# Substitutions in a minibinder against a TIGR02266 family protein

The target is a TIGR02266 family protein from a Deltaproteobacteria bacterium.

Target sequence: MPGLEQRQHPRFQTRIFGVFAADIDVNETEMLMTNLSLGGAFVRTDEPAPPGSTVTLRFYLPTEDTPVSVIGEVVWWRPSAEQGEPGMGVKFVQGRQEDFEKLKHYITLLVEQELFHDKT

Starting binder: RRARSYAEDAERAEKQFRRVLRADKRGEDTDPLIEELRELLAEAAERFTEDEADRLALRLFRLMRRFKVPDPRRILDALHMLVEAAEERAARQ

All structures here are computed, and every effect is estimated from the modelled interface rather than measured.

## Helix 3 and the target's strands

The first variant changes R to F at position 55, L to H at 58 and E to Q at 87, and predicted affinity decreases sharply. No reliable pose emerges. Binder L58 lay against target E30, M31, L32 and R44, a surface that may suit polar histidine poorly, and glutamine cannot keep the salt bridge from binder E87 to target R15.

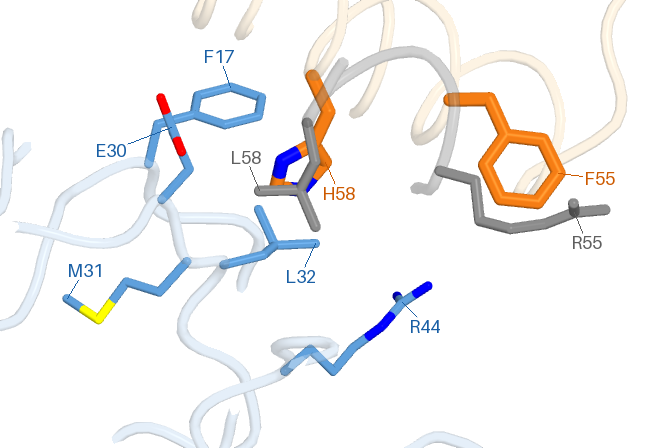
L to H at 58 and R to F at 55 near target M31, L32 and R44, with old side chains gray, new ones orange and target residues blue. These views use one predicted model apiece and draw its polar contacts as dashes; the discussion ignores those that don't recur across predictions.

With R to W at position 55, A to M at 57 and F to L at 61, the binder is predicted to bind far worse and cannot be placed with confidence. Binder A57 sat against target F17, where methionine may not fit. Leucine also lacks the broad ring that F61 spread over target F17, G18, E30 and Y60.

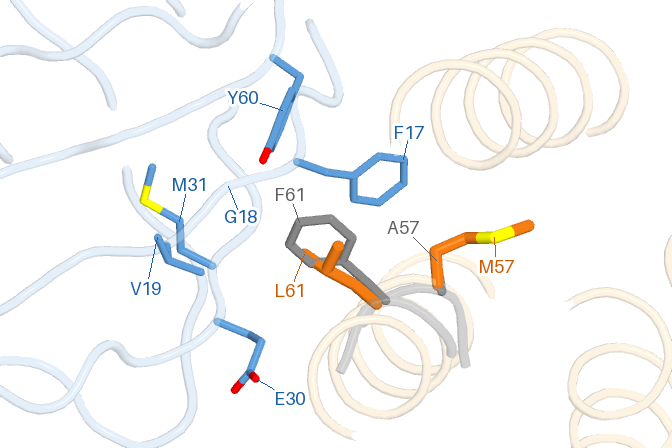
F to L at 61 and A to M at 57 near target F17, G18 and Y60.

Changing F to H at position 61, R to K at 62 and R to S at 73 sends computed binding far down. The pose is again uncertain. Histidine puts a polar ring on a largely nonpolar patch, and serine cannot replace the salt bridge from binder R73 to target D65, so either could contribute.

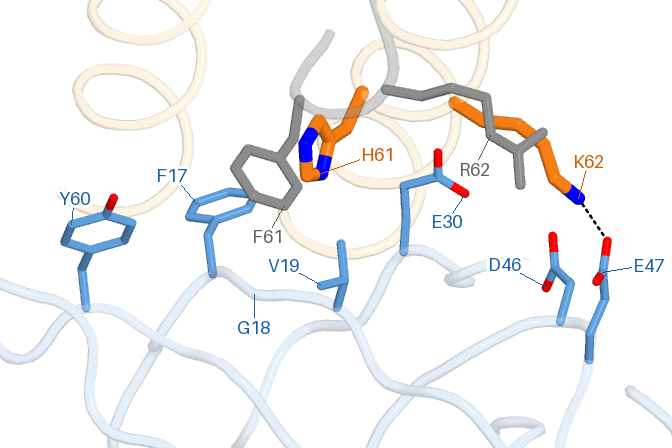
F to H at 61 and R to K at 62 near target F17, E30 and Y60.

A variant with R to Y at position 65, R to Y at 73 and E to D at 87 leaves predicted affinity about level. Binder Y65 trades salt bridges with target E28 and E30 for hydrogen bonds to E28 and R58. Binder Y73 gives up its charge pairing but packs against target Y60, D65 and T66, while D87 still pairs with target R15. Gains and losses may cancel, and the starting binder remains the working design.

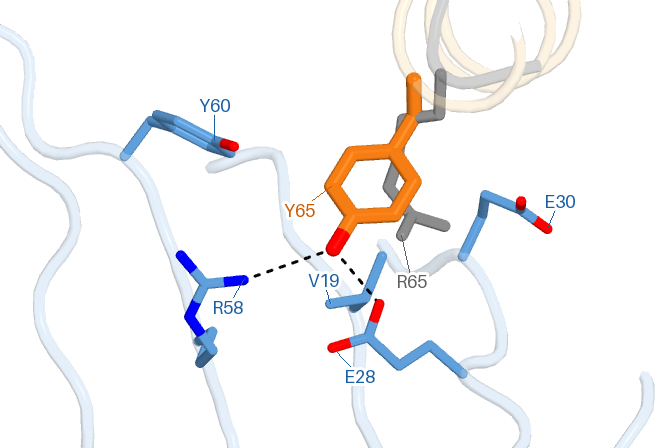
R to Y at 65 near target V19, E28 and R58.

## The surface around target F17

Predicted affinity increases with A to G at position 57 alone. Glycine only grazes target F17, but binder L58 and V83 now reach that ring. Removing the methyl group apparently lets the helices settle around it, outweighing glycine's usual cost to a helix. This becomes the working design.

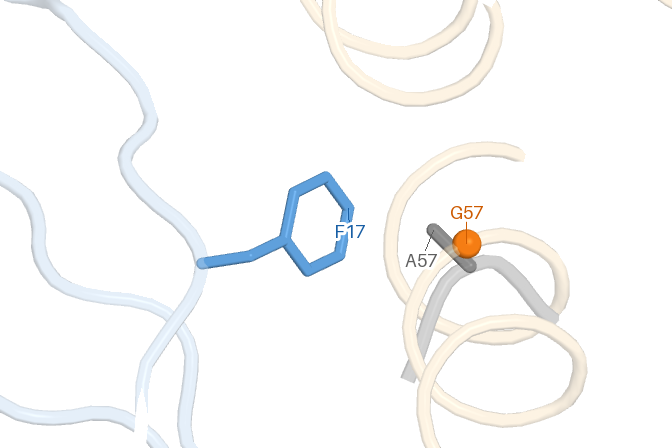
A to G at 57 beside target F17.

Substituting R to E at position 73, L to D at 79 and V to A at 83 brings a large fall in computed binding. The pose shifts, and both the bridge from position 73 to target D65 and that from binder D54 to target R44 disappear. Binder D79 pairs with target R15 but sets a charge against F17, which A83 no longer reaches. Weakening this nonpolar cover is probably costly.

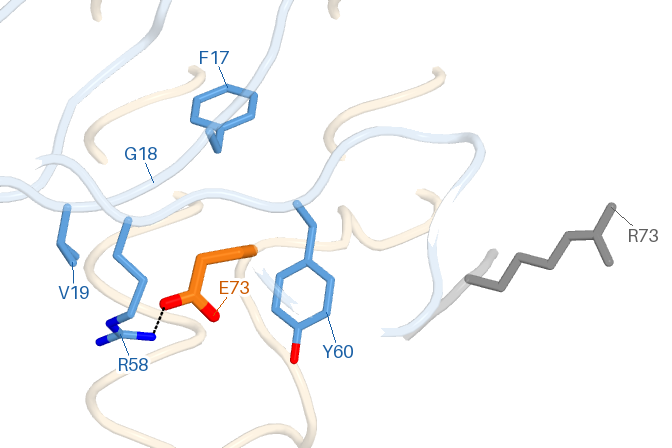
R to E at 73 near target R58 and Y60, with the old binder laid onto the new pose.

L to I at position 76 makes little difference to predicted affinity and is not kept. Leucine touched target F17 and Y60, whereas isoleucine touches only Y60, suggesting that the F17 contact from this position is dispensable.

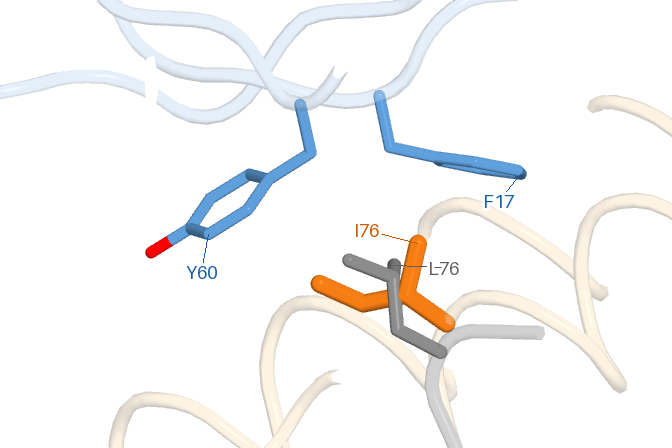
L to I at 76 beside target F17 and Y60.

The variant with F to P at position 61, L to E at 76 and E to L at 87 is predicted to bind much worse. It has no dependable pose. Proline removes the ring and probably distorts helix 3, glutamate brings charge to target F17 and Y60, and leucine forfeits the bridge to target R15.

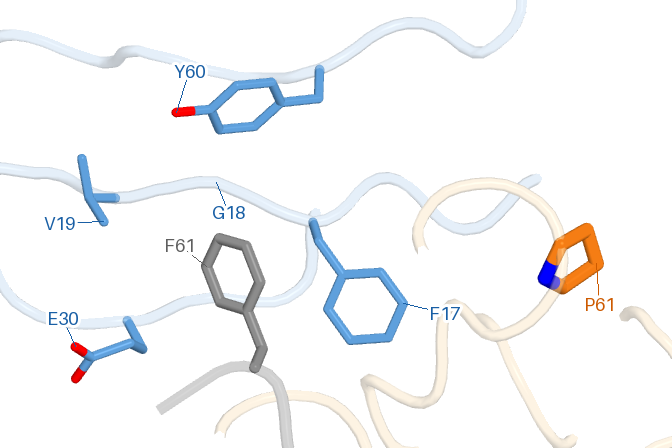
F to P at 61 near target F17, G18 and Y60, with the variant laid onto the earlier pose.

Computed binding goes down with F to M at position 61, V to I at 83 and E to G at 87. Binder I83 keeps valine's contacts, but M61 misses target Y60 and G87 cannot pair with target R15. Binder L58 also loses target F17, and R65 its bridge to target E28, so the cost may be spread widely.

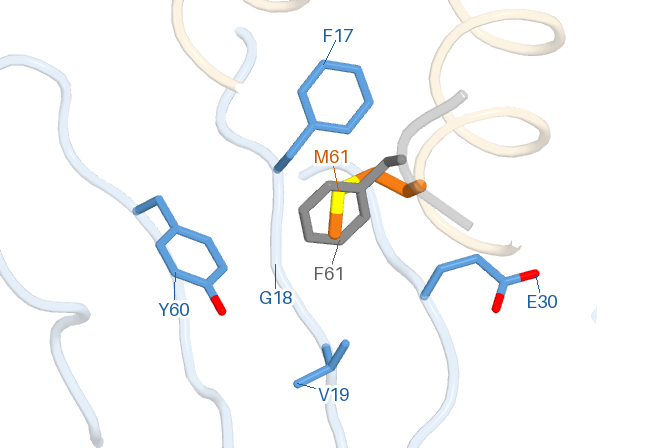
F to M at 61 near target F17, E30 and Y60.

## Helix 4 and the target's backbone

When D to V at position 54, R to K at 62 and H to Y at 80 are combined, predicted affinity decreases. Binder H80 lay against target F17; Y80 also reaches I16 and P62 and hydrogen bonds to the backbone of F17 and Y60. However, binder V54 loses salt bridges to target R15 and R44, and K62 loses the one to target E30. These losses plausibly outweigh the added contacts.

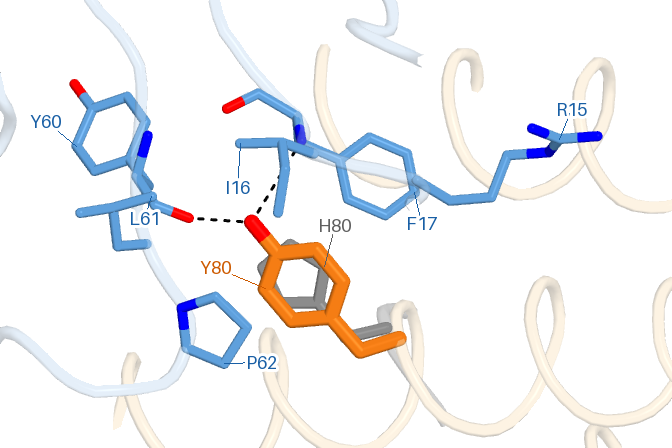
H to Y at 80 near target I16, F17, Y60 and P62.

Combining R to S at position 66, R to K at 73 and H to Y at 80 raises computed binding. Binder Y80 makes the same contacts as in the previous variant, now with D54 and R62 intact. Binder K73 exchanges the bridge to target D65 for a hydrogen bond to the backbone of target P62, binder E50 gains a bridge to target R15, and position 66 has no stable contact before or after. Tyrosine is a likely contributor, though not isolated here, and all three substitutions enter the working design.

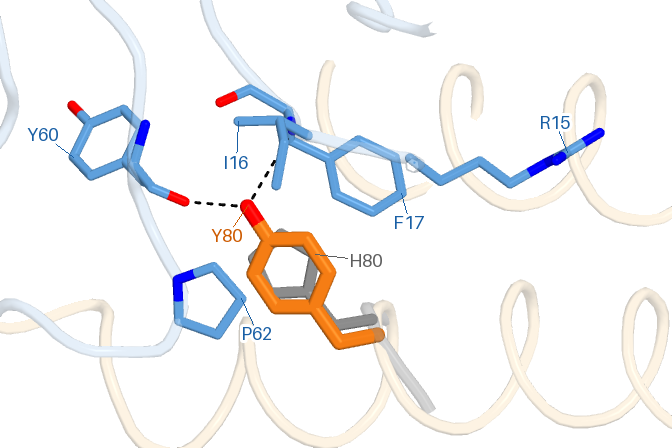
H to Y at 80 among target I16, F17, Y60 and P62.

With Y to L at position 80 alone, the binder is predicted to bind worse. Leucine rests on target R15 and F17 but misses I16 and P62, and its side chain cannot hydrogen bond to the backbone. Tyrosine's reach and hydroxyl therefore seem to offer more than nonpolar bulk does.

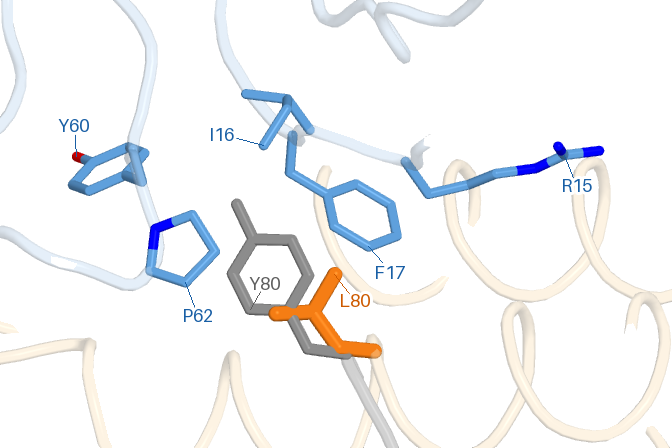
Y to L at 80 near target R15, F17 and P62.

Predicted affinity decreases steeply with F to K at position 61, R to Q at 65 and V to Y at 83. The model finds no convincing pose. Lysine may bury a charge against target F17, glutamine cannot form salt bridges with target E28 and E30, and tyrosine may crowd target R15 and F17.

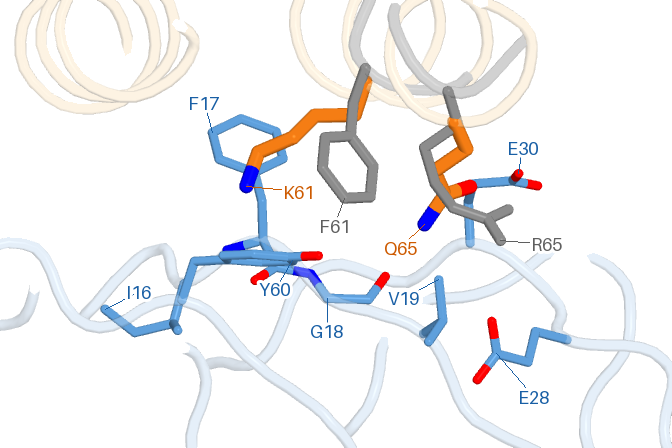
R to Q at 65 and F to K at 61 near target F17, E28 and E30, with the variant laid onto the earlier pose.

For F to Y at position 61, R to K at 62 and Y to M at 80, computed binding goes down by a wide margin. Binder Y61 loses target Y60, and K62 pairs with target D46 instead of E30. Binder M80, like leucine, lacks the backbone hydrogen bonds, which probably explains part of the drop.

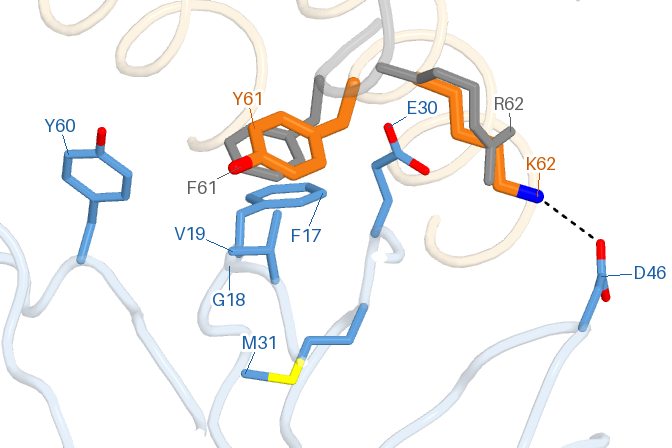
F to Y at 61 and R to K at 62 near target E30, D46 and Y60.

## The flank beside target R15

The variant with F to L at position 17, E to L at 50 and D to E at 51 is predicted to bind better. The binder's position 17, in helix 1, makes no lasting target contact either way. L50 packs against target R15 in place of a salt bridge, while E51 drops the bridge to target R44, and binder R55 no longer sits near that like charge. Nonpolar packing and less repulsion may help, but the contacts do not clearly explain the gain. All three are carried forward.

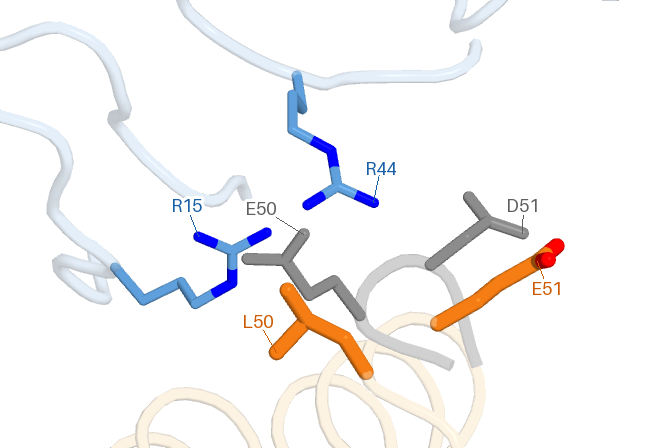
E to L at 50 and D to E at 51 near target R15 and R44.

Introducing R to Y at position 65, Y to R at 80 and E to I at 87 lowers predicted affinity. Binder R80 still hydrogen bonds to the backbone of target Y60 but leaves I16 and F17, and I87 touches target R15 without pairing with its charge. Since Y65 appeared earlier in a neutral variant, these losses are the likelier causes.

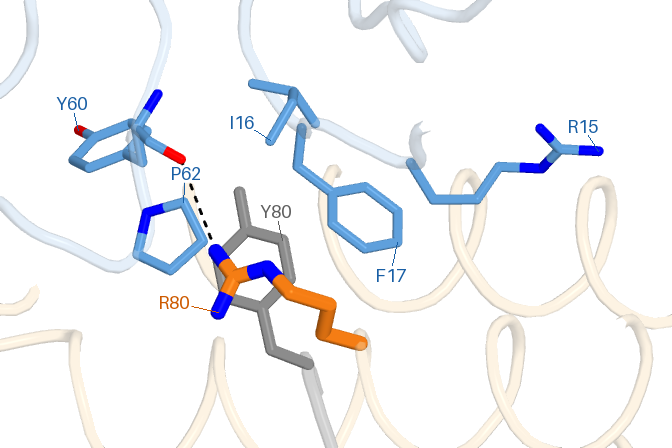
Y to R at 80 near target F17, Y60 and P62.

With R to N at position 62, V to D at 83 and E to W at 87, computed binding goes down heavily. Binder D83 gains a bridge to target R15 but abandons F17, and W87 scarcely meets R15. Neither binder N62 nor R65 now pairs with target E30, and the new bridge apparently cannot compensate.

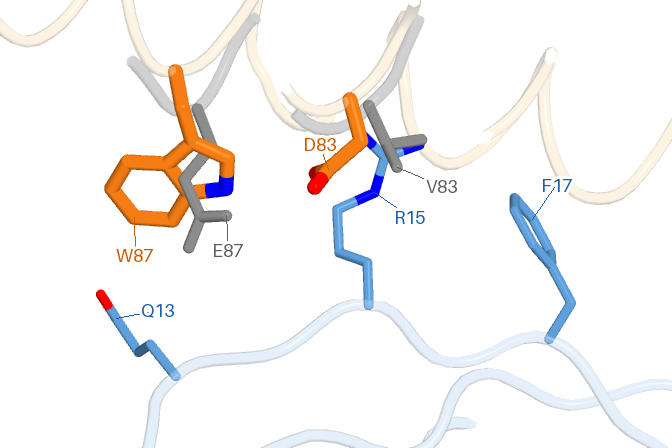
V to D at 83 and E to W at 87 near target Q13, R15 and F17.

## What the target wants from a binder

The best design carries L17, L50, E51, G57, S66, K73 and Y80. It has a confidently modelled interface and is predicted to bind far better than the starting binder.

Final binder: RRARSYAEDAERAEKQLRRVLRADKRGEDTDPLIEELRELLAEAAERFTLEEADRLGLRLFRLMRSFKVPDPKRILDALYMLVEAAEERAARQ

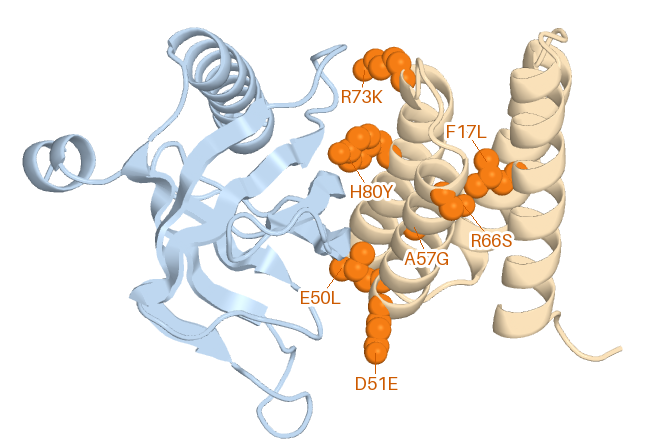
The final complex, with the target pale blue, the binder pale orange and side chains that differ from the start as orange spheres.

The predictions favor a nonpolar enclosure for target F17, built from binder L58, F61, L79 and V83, with glycine leaving room at 57. They favor tyrosine at 80, which combines packing with hydrogen bonds to the target backbone. Single substitutions support the choices at 57 and 80 and show that 76 accepts leucine or isoleucine. Every variant replacing F61 has lower predicted affinity, although each carries other changes.

Around this core, the predictions favor acids at binder 54, facing target R15 and R44, and at 87, facing R15. Arginine at 62 suits target E30, while 50, 65 and 73 appear more adaptable. With the caution that the evidence comes from combined substitutions, the changes to avoid are charge at 61, 76, 79 or 83, proline in helix 3, bulk at 57, and loss of the salt bridges from 54, 62 and 87.